# Fitting a minibinder to glia maturation factor

This site on glia maturation factor posed a mixed chemical problem: a binder had to cover exposed methionine, proline and other nonpolar residues while accommodating the amides and charged side chains around them. Every structure and binding outcome described here was computed rather than measured.

Target sequence: MSSALVVCEVDDGLQEKLKKFRFRKETSNAAILMKIDMQKQLVVLEEEYEDISLDELREELPERQPRYIVYSYKLTHGDGRVSYPLCFIFCSPVGCKPEQQMMYAGSKNRLVQSAELTKIFEVRNPDDLTEDWLKQKLSFFR

Starting binder, 67 residues: NYPGESREERRRRLRRRYRRLFVRLLREGGEPELSEEDLEFFEEIFADAFRYFEENGESFDDELDQQ

Backbone model:
């Protein structure tokens, strides 16, 4: 039973964390994992990772629940230059409860705008969340 | 839930109601004009959520009436 389906606001603490994450000193792959607190109707921080691969992050994702991720990917270019593109990833697994799917989908853009991110990717199967997948997605931003 | 409504007619009615709600949420969230790629992704979410109610026997109609 869903009493109200709304676009969730972003928790103030999470907004501060995203801002700091955006301007941190990059040395490794890093991530912020976020969820909607359905009772408070807020997007909140779930966990931070200072050094985590996508394979490891995939194991942290709950089965049949959506999640938002900001991932700082350590990308080595063909000329040896290293950059750290910030990637927003919306993972919405098949079989999630309708109210979760709807509220995550409807709240995504507000979170993206709050985080001031421009590389936005979606995935329906957590098993597809791989380094090769991300590299392919990033290749379109050349 | 309507007298005389076939299973398929109820399915179409609920699907239209769910779609309207979902589109409203996307617009309230500030999504600009949706690209075809965005529409495909959200259509998959929409279809999956609707299947969830069919497979689990929950009354989706009651949830829509609360909006």
């Amino acid at each position: 039973m869903s009493s109200a389906l709304v676009v969730c606001e972003v928790d103030d603490g999470l907004q501060e964390k995203l801002k700091k994450f955006r301007f941190r000193k990059e040395t490794s792959n890093a991530a912020i994992l976020m969820k909607i607190d359905m009772q408070k109707q807020l997007v909140v921080l779930e966990e931070e990772y200072e050094d985590i691969s996508l394979d490891e992050l995939r194991e942290e994702l709950p089965e049949r629940q959506p999640r938002y991720i900001v991932y700082s990917y350590k990308l080595t270019h063909g000329d040896g230059r290293v950059s750290y593109p910030l990637c927003f990833i919306f993972c919405s697994p098949v079989g999630c409860k309708p109210e979760q799917q709807m509220m995550y989908a409807g709240s995504k853009n507000r979170l993206v705008q709050s985080a001031e991110l421009t590389k936005i990717f979606e995935v329906r199967n957590p098993d597809d969340l791989t380094e090769d997948w991300l590299k392919q997605k990033l290749s379109f931003f050349r | 839930n309507y007298p005389g409504e076939s299973r398929e007619e109820r399915r179409r009615r609920l699907r239209r109601r769910y779609r309207r709600l979902f589109v409203r949420l996307l617009r309230e969230g500030g999504e600009p004009e949706l690209s075809e790629e965005d529409l495909e992704f959200f259509e998959e979410i929409f279809a999956d959520a609707f299947r969830y109610f069919e497979e689990n026997g929950e009354s989706f109609d009651d949830e829509l009436d609360q909006q």

Initially, binder helix 1 lay against target L5, V6, M102 and A105, while helix 2 covered target F90, P98, Q101 and R124. Each mutant was made from the running best and compared with it. Replacements came in pairs, so individual effects could only be inferred. Residues belong to the binder unless marked as the target's.

## Helix 1 and the adjoining loop

L26→M/D38→T changed a leucine resting on target A105 and an aspartate near the like-charged target E122. The mutant scored above the start and became the running best. M26 kept the alanine contact, T38 had no steady partner, and E44 gained a salt bridge to target R124. Relief of repulsion may have contributed, though the pair did not establish a need for threonine.

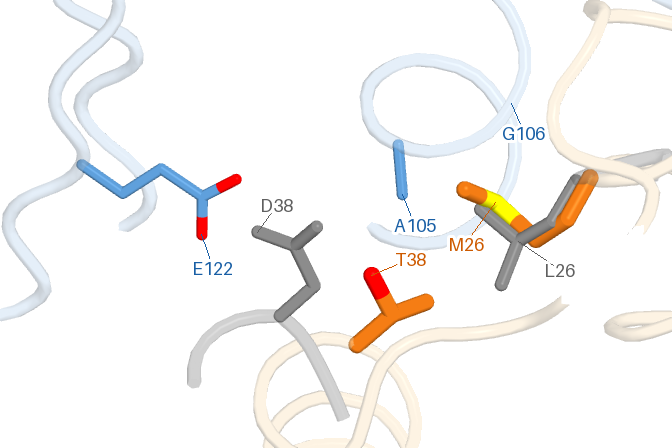
L26→M/D38→T near target A105, G106 and E122, with old side chains gray, new ones orange and target residues blue. Here and below, any dashes link polar atoms that lie close in one sampled model; only those that persist from model to model count as bonds in the text.

E31→I/F53→L replaced a glutamate hydrogen-bonded to target N109 and a ring lying on target P98. The pair was predicted to be harmless but no improvement, and was not kept. I31 only grazed the asparagine, while L53 touched target M1 and P98, suggesting that an aliphatic side chain could also cover the proline.

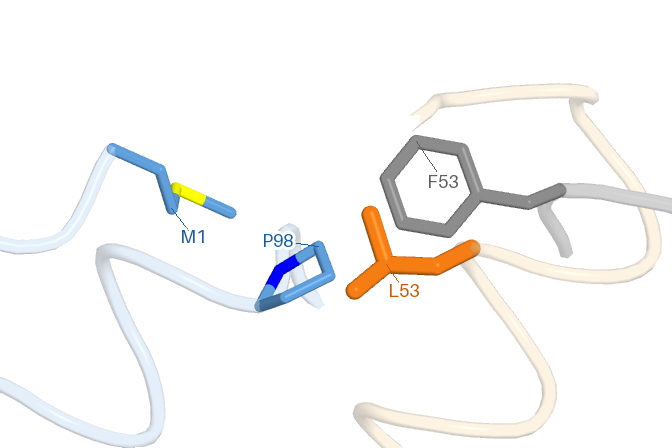
F53→L beside target M1 and P98.

In M26→Q/E28→Y, the methionine had touched target A105, and the glutamate's backbone had hydrogen-bonded to target R110. This mutant came out far behind in the prediction. It could not be placed reliably, so no contacts explained the result, although an amide may have suited the alanine surface poorly.

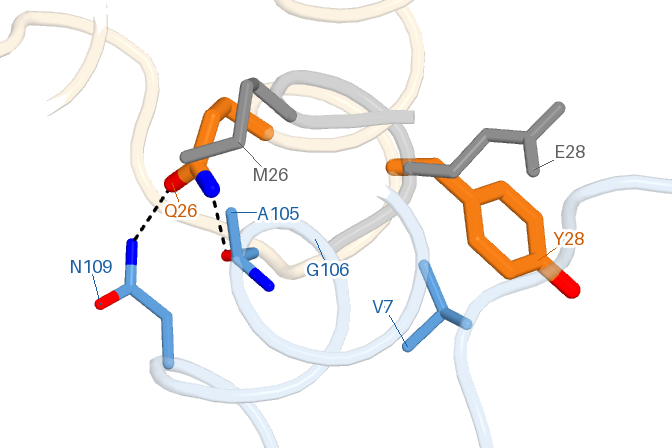
M26→Q/E28→Y with target V7, A105, G106 and N109.

L25→Y/E28→K altered the same glutamate and a leucine nestled among target L5, V6 and M102. The pair was predicted to destabilize the complex. Y25 kept those neighbors and hydrogen-bonded to the backbone of target V6 and M102, but K28 lost the link to target R110 and merely brushed target V7. That loss, or the cost of burying a hydroxyl, may have outweighed the new bonds.

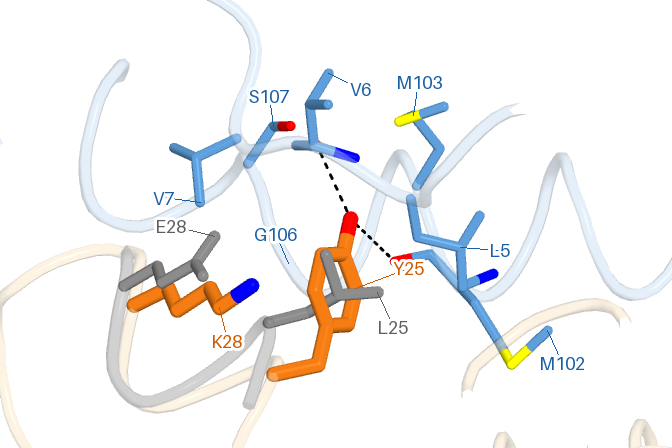
L25→Y/E28→K among target L5, V6, V7 and M102.

E31→V/T38→D exchanged the glutamate bonded to target N109 and a threonine with no lasting contact. It came out ahead in the prediction and was carried forward. V31 packed against the asparagine, and Y52 picked up target C96. The restored D38 had no steady partner either, making valine the likelier contributor and weakening the case for charge relief at position 38.

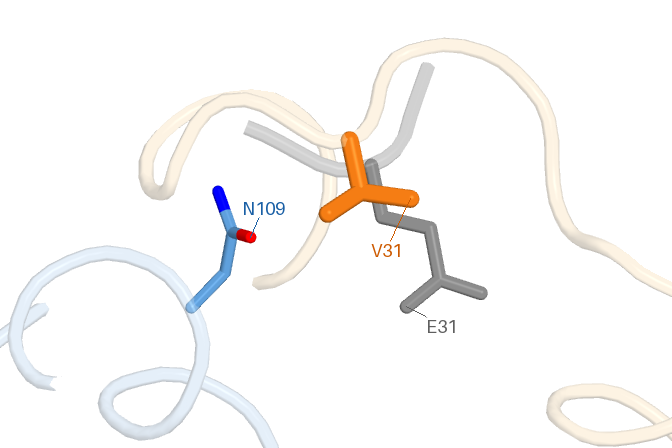
E31→V next to target N109.

## Helices 1 and 2 along the target's helix

G29→Y/I45→Q replaced a glycine whose backbone bonded to target N109 and an isoleucine lying against target Q101. By the model, this mutant was far less likely to bind. No dependable arrangement emerged, so crowding at position 29 and lost nonpolar packing at 45 remained guesses.

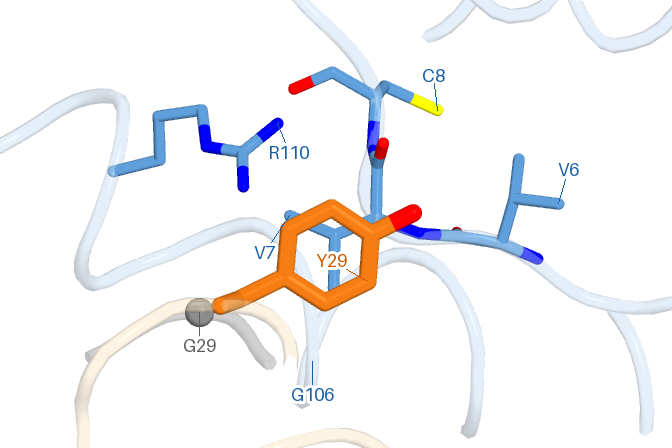
G29→Y laid onto the earlier design's pose, near target V6, V7, G106 and R110.

L21→V/G29→K changed that glycine along with a leucine touching target L5 and M102. It scored below the running best. The binder shifted, with K29 against target V7 and V21 retaining only target L5. F22 and L25 also left target M102, so uncovering that methionine was a plausible cost.

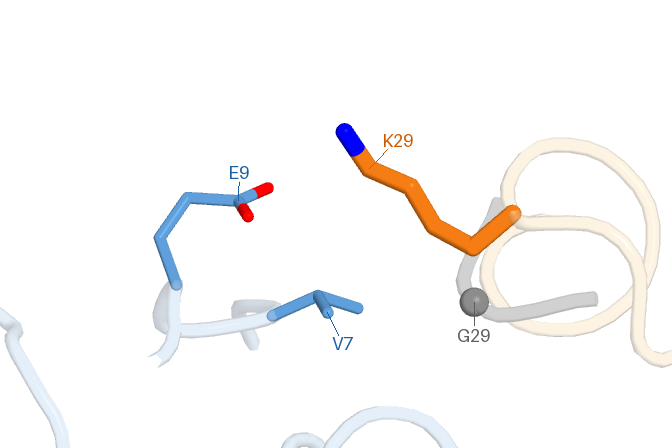
G29→K near target V7 and E9, with the old binder laid onto the new pose.

Before D48→M/Y52→E, the aspartate touched target V94 and formed a salt bridge with target R124, while the tyrosine covered target C96, K97 and P98. The pair was predicted to be very harmful. The binder adopted a different pose, in which M48 lay against the arginine and E52 supplied the salt bridge. A relocated charge pair apparently could not make up for the original aromatic packing.

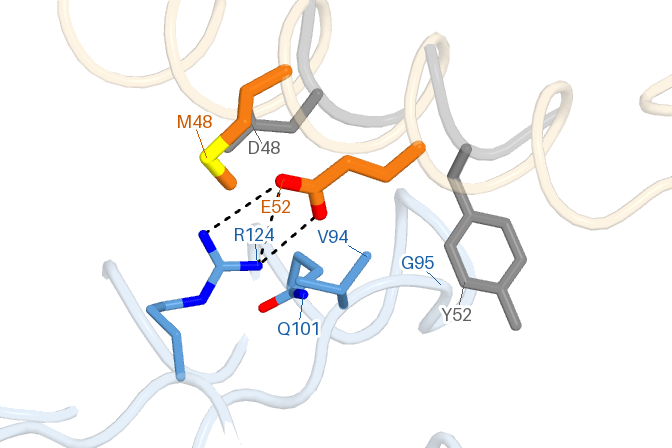
D48→M/Y52→E near target V94, G95, Q101 and R124, with the old binder laid onto the new pose.

Y18→T/E44→R replaced a tyrosine that touched target M102 and bonded to the backbone of target P98, plus the glutamate paired with target R124. The mutant scored far below the running best. T18 still reached the methionine but lacked the hydrogen bond, and R44 put positive charge beside the arginine. Either change could have accounted for the drop.

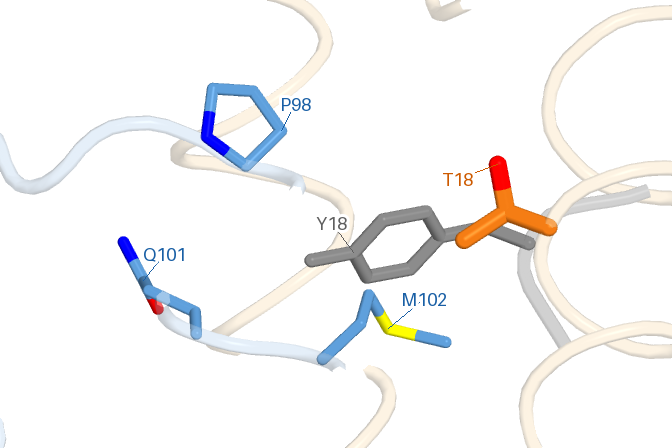
Y18→T beside target P98, Q101 and M102.

G29→Q/E63→L changed the glycine bonded to target N109 and a helix 3 glutamate close to target E99. The pair was predicted to stabilize the complex, and both replacements were kept. Q29 packed against target V7, G106, S107 and N109 and hydrogen-bonded to the backbone of target A105, G106, K108 and N109. Its amide, both donor and acceptor, seemed well suited to this stretch of main chain. L63 made only glancing contact but removed a likely repulsion.

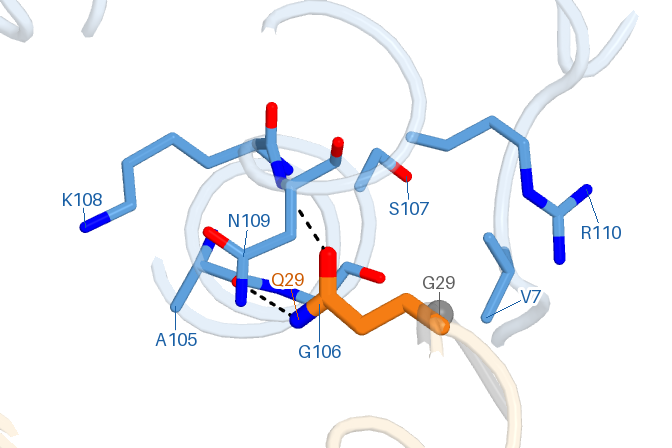
G29→Q against target V7 and the stretch from A105 to R110.

## Helix 2 near target Q101 and R124

E44→Y/F53→H exchanged the glutamate paired with target R124 and the phenylalanine on target P98. It came out about level in the prediction, leaving the running best unchanged. Y44 lay against the arginine and bonded to the backbone of target S92 and V94, while H53 kept the proline contact. E40 took over the salt bridge, which may have compensated for the missing glutamate.

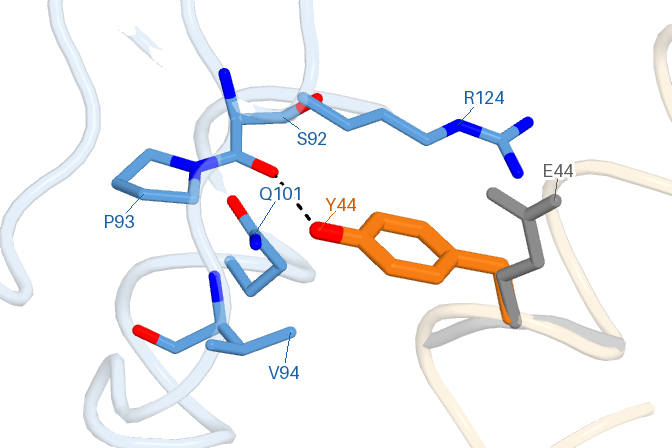
E44→Y with target S92, V94, Q101 and R124.

In F22→M/I45→S, both original residues touched target M102, and the isoleucine also met target Q101. The pair was predicted to destabilize the complex severely. S45 hydrogen-bonded to target Q101 and R124, and M22 touched target M102 and A105, but L21 and L25 lost their hold on the target methionine. New polar bonds seemed a poor trade for that nonpolar cluster.

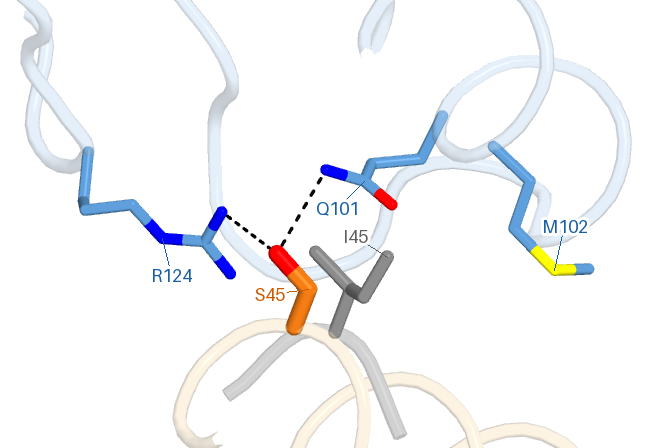
I45→S among target Q101, M102 and R124.

## Helix 1, helix 2 and the binder's tail

Q29→S/Y52→K replaced the glutamine bonded along the target backbone and the tyrosine over target K97 and P98. The model made this mutant far less likely to bind. Its placement was too uncertain to read contacts from, but serine probably lacked glutamine's reach, and lysine would have brought like charge toward target K97.

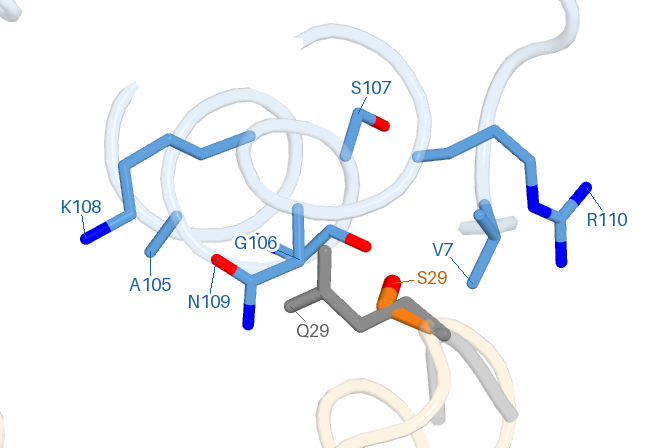
Q29→S laid onto the earlier design's pose, beside target V7 and A105 through R110.

Q29→F/Q66→N changed the same glutamine and another that hydrogen-bonded to target S3. The result fell far behind in the prediction. N66 preserved its bond, whereas F29 lay on target V6, V7 and G106 without bonding to the backbone. Y18 and E28 also lost hydrogen bonds. The missing amide at position 29 was the likelier cause.

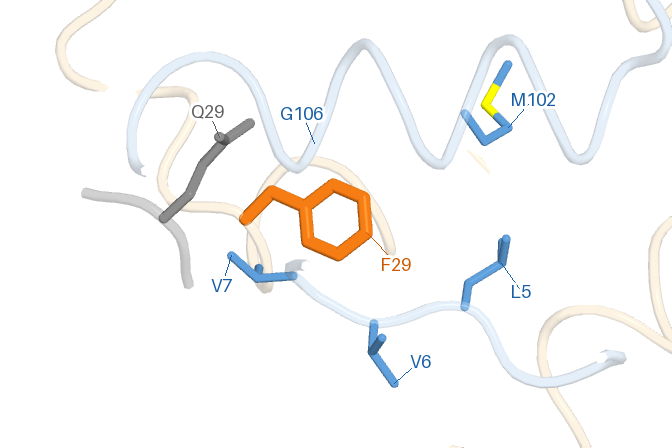
Q29→F near target V6, V7 and G106, with the old binder laid onto the new pose.

L63→F/Q67→M involved a leucine that skimmed target P98 and E99, and a terminal glutamine that touched target A4 and L5 and bonded to the latter's backbone. The pair was predicted to be harmful. F63 packed more fully against its neighbors, and M67 kept the packing but not the hydrogen bond. Losing that bond may have mattered, though the contacts offered no firm explanation.

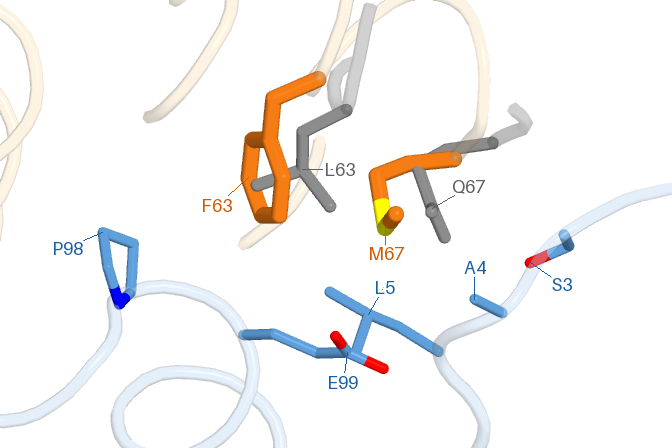
L63→F/Q67→M with target S3, A4, L5, P98 and E99.

Y18→W/Q29→W replaced two residues that bonded to the target's backbone, at P98 and around G106 respectively. This mutant scored far below the running best. W18 touched target P98 and M102 without the hydrogen bond, while W29 lay against target R110 and Q113 instead of the glutamine's partners. The larger rings apparently could not reproduce the original polar geometry.

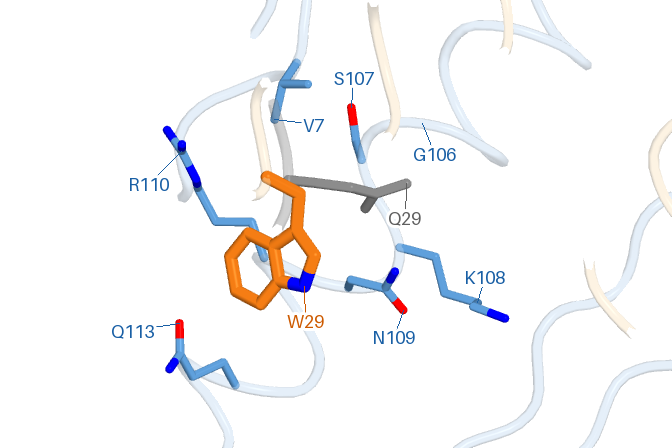
Q29→W near target G106, N109, R110 and Q113.

V31→M/I45→T changed the valine on target N109 and the isoleucine spanning target Q101 and M102. It came out behind in the prediction. M31 kept the asparagine contact, but T45 reached only target Q101, and Y18 lost its hydrogen bond. As with glutamine and serine at position 45, reduced nonpolar packing was a reasonable suspect.

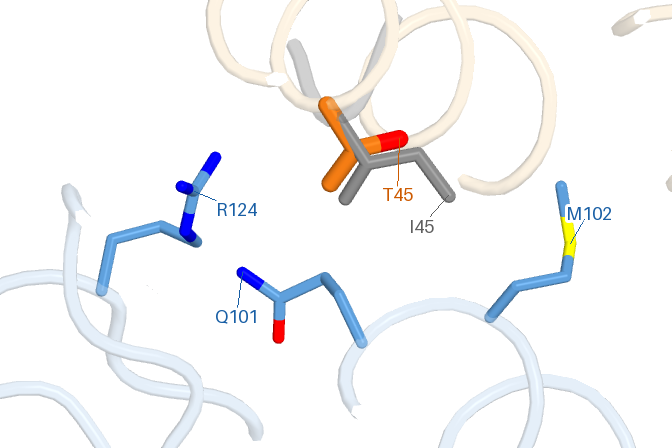
I45→T beside target Q101, M102 and R124.

## The whole interface

The best design overall was the G29→Q/E63→L mutant, which carried L26→M/G29→Q/E31→V/E63→L relative to the start, with position 38 back at aspartate. It scored far above the starting binder, and its interface was predicted with confidence.

Final sequence: NYPGESREERRRRLRRRYRRLFVRLMREQGVPELSEEDLEFFEEIFADAFRYFEENGESFDDLLDQQ

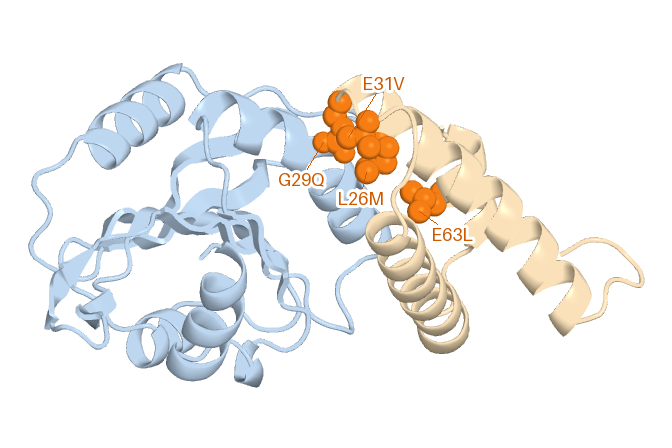
The whole final complex, with the target pale blue, the binder pale orange and side chains that differ from the start as orange spheres.

The predictions favored nonpolar cover over target M102, supplied by Y18, L21, F22, L25 and I45, with Y18 also bonding to the target backbone. F41 packed against target F90 and A105, while A49, Y52 and F53 covered target P98. Leucine and histidine appeared tolerable at position 53.

Around that core, the model preferred glutamine at position 29, where an amide could engage the target's main chain. The best design also had a compact valine at 31, an uncharged residue at 63 near target E99, and a glutamine at 67 bonded to the backbone of target L5. An acidic partner for target R124 seemed useful, whether it came from position 44 or 40.

The choices to avoid, each seen only alongside another replacement, were aromatic residues, lysine or serine at 29, polar residues at 45, charged residues at 52, loss of the tyrosine at 18, and positive charge beside target R124. Added hydrogen bonds did not improve predicted binding when the packing around target M102 was lost with them.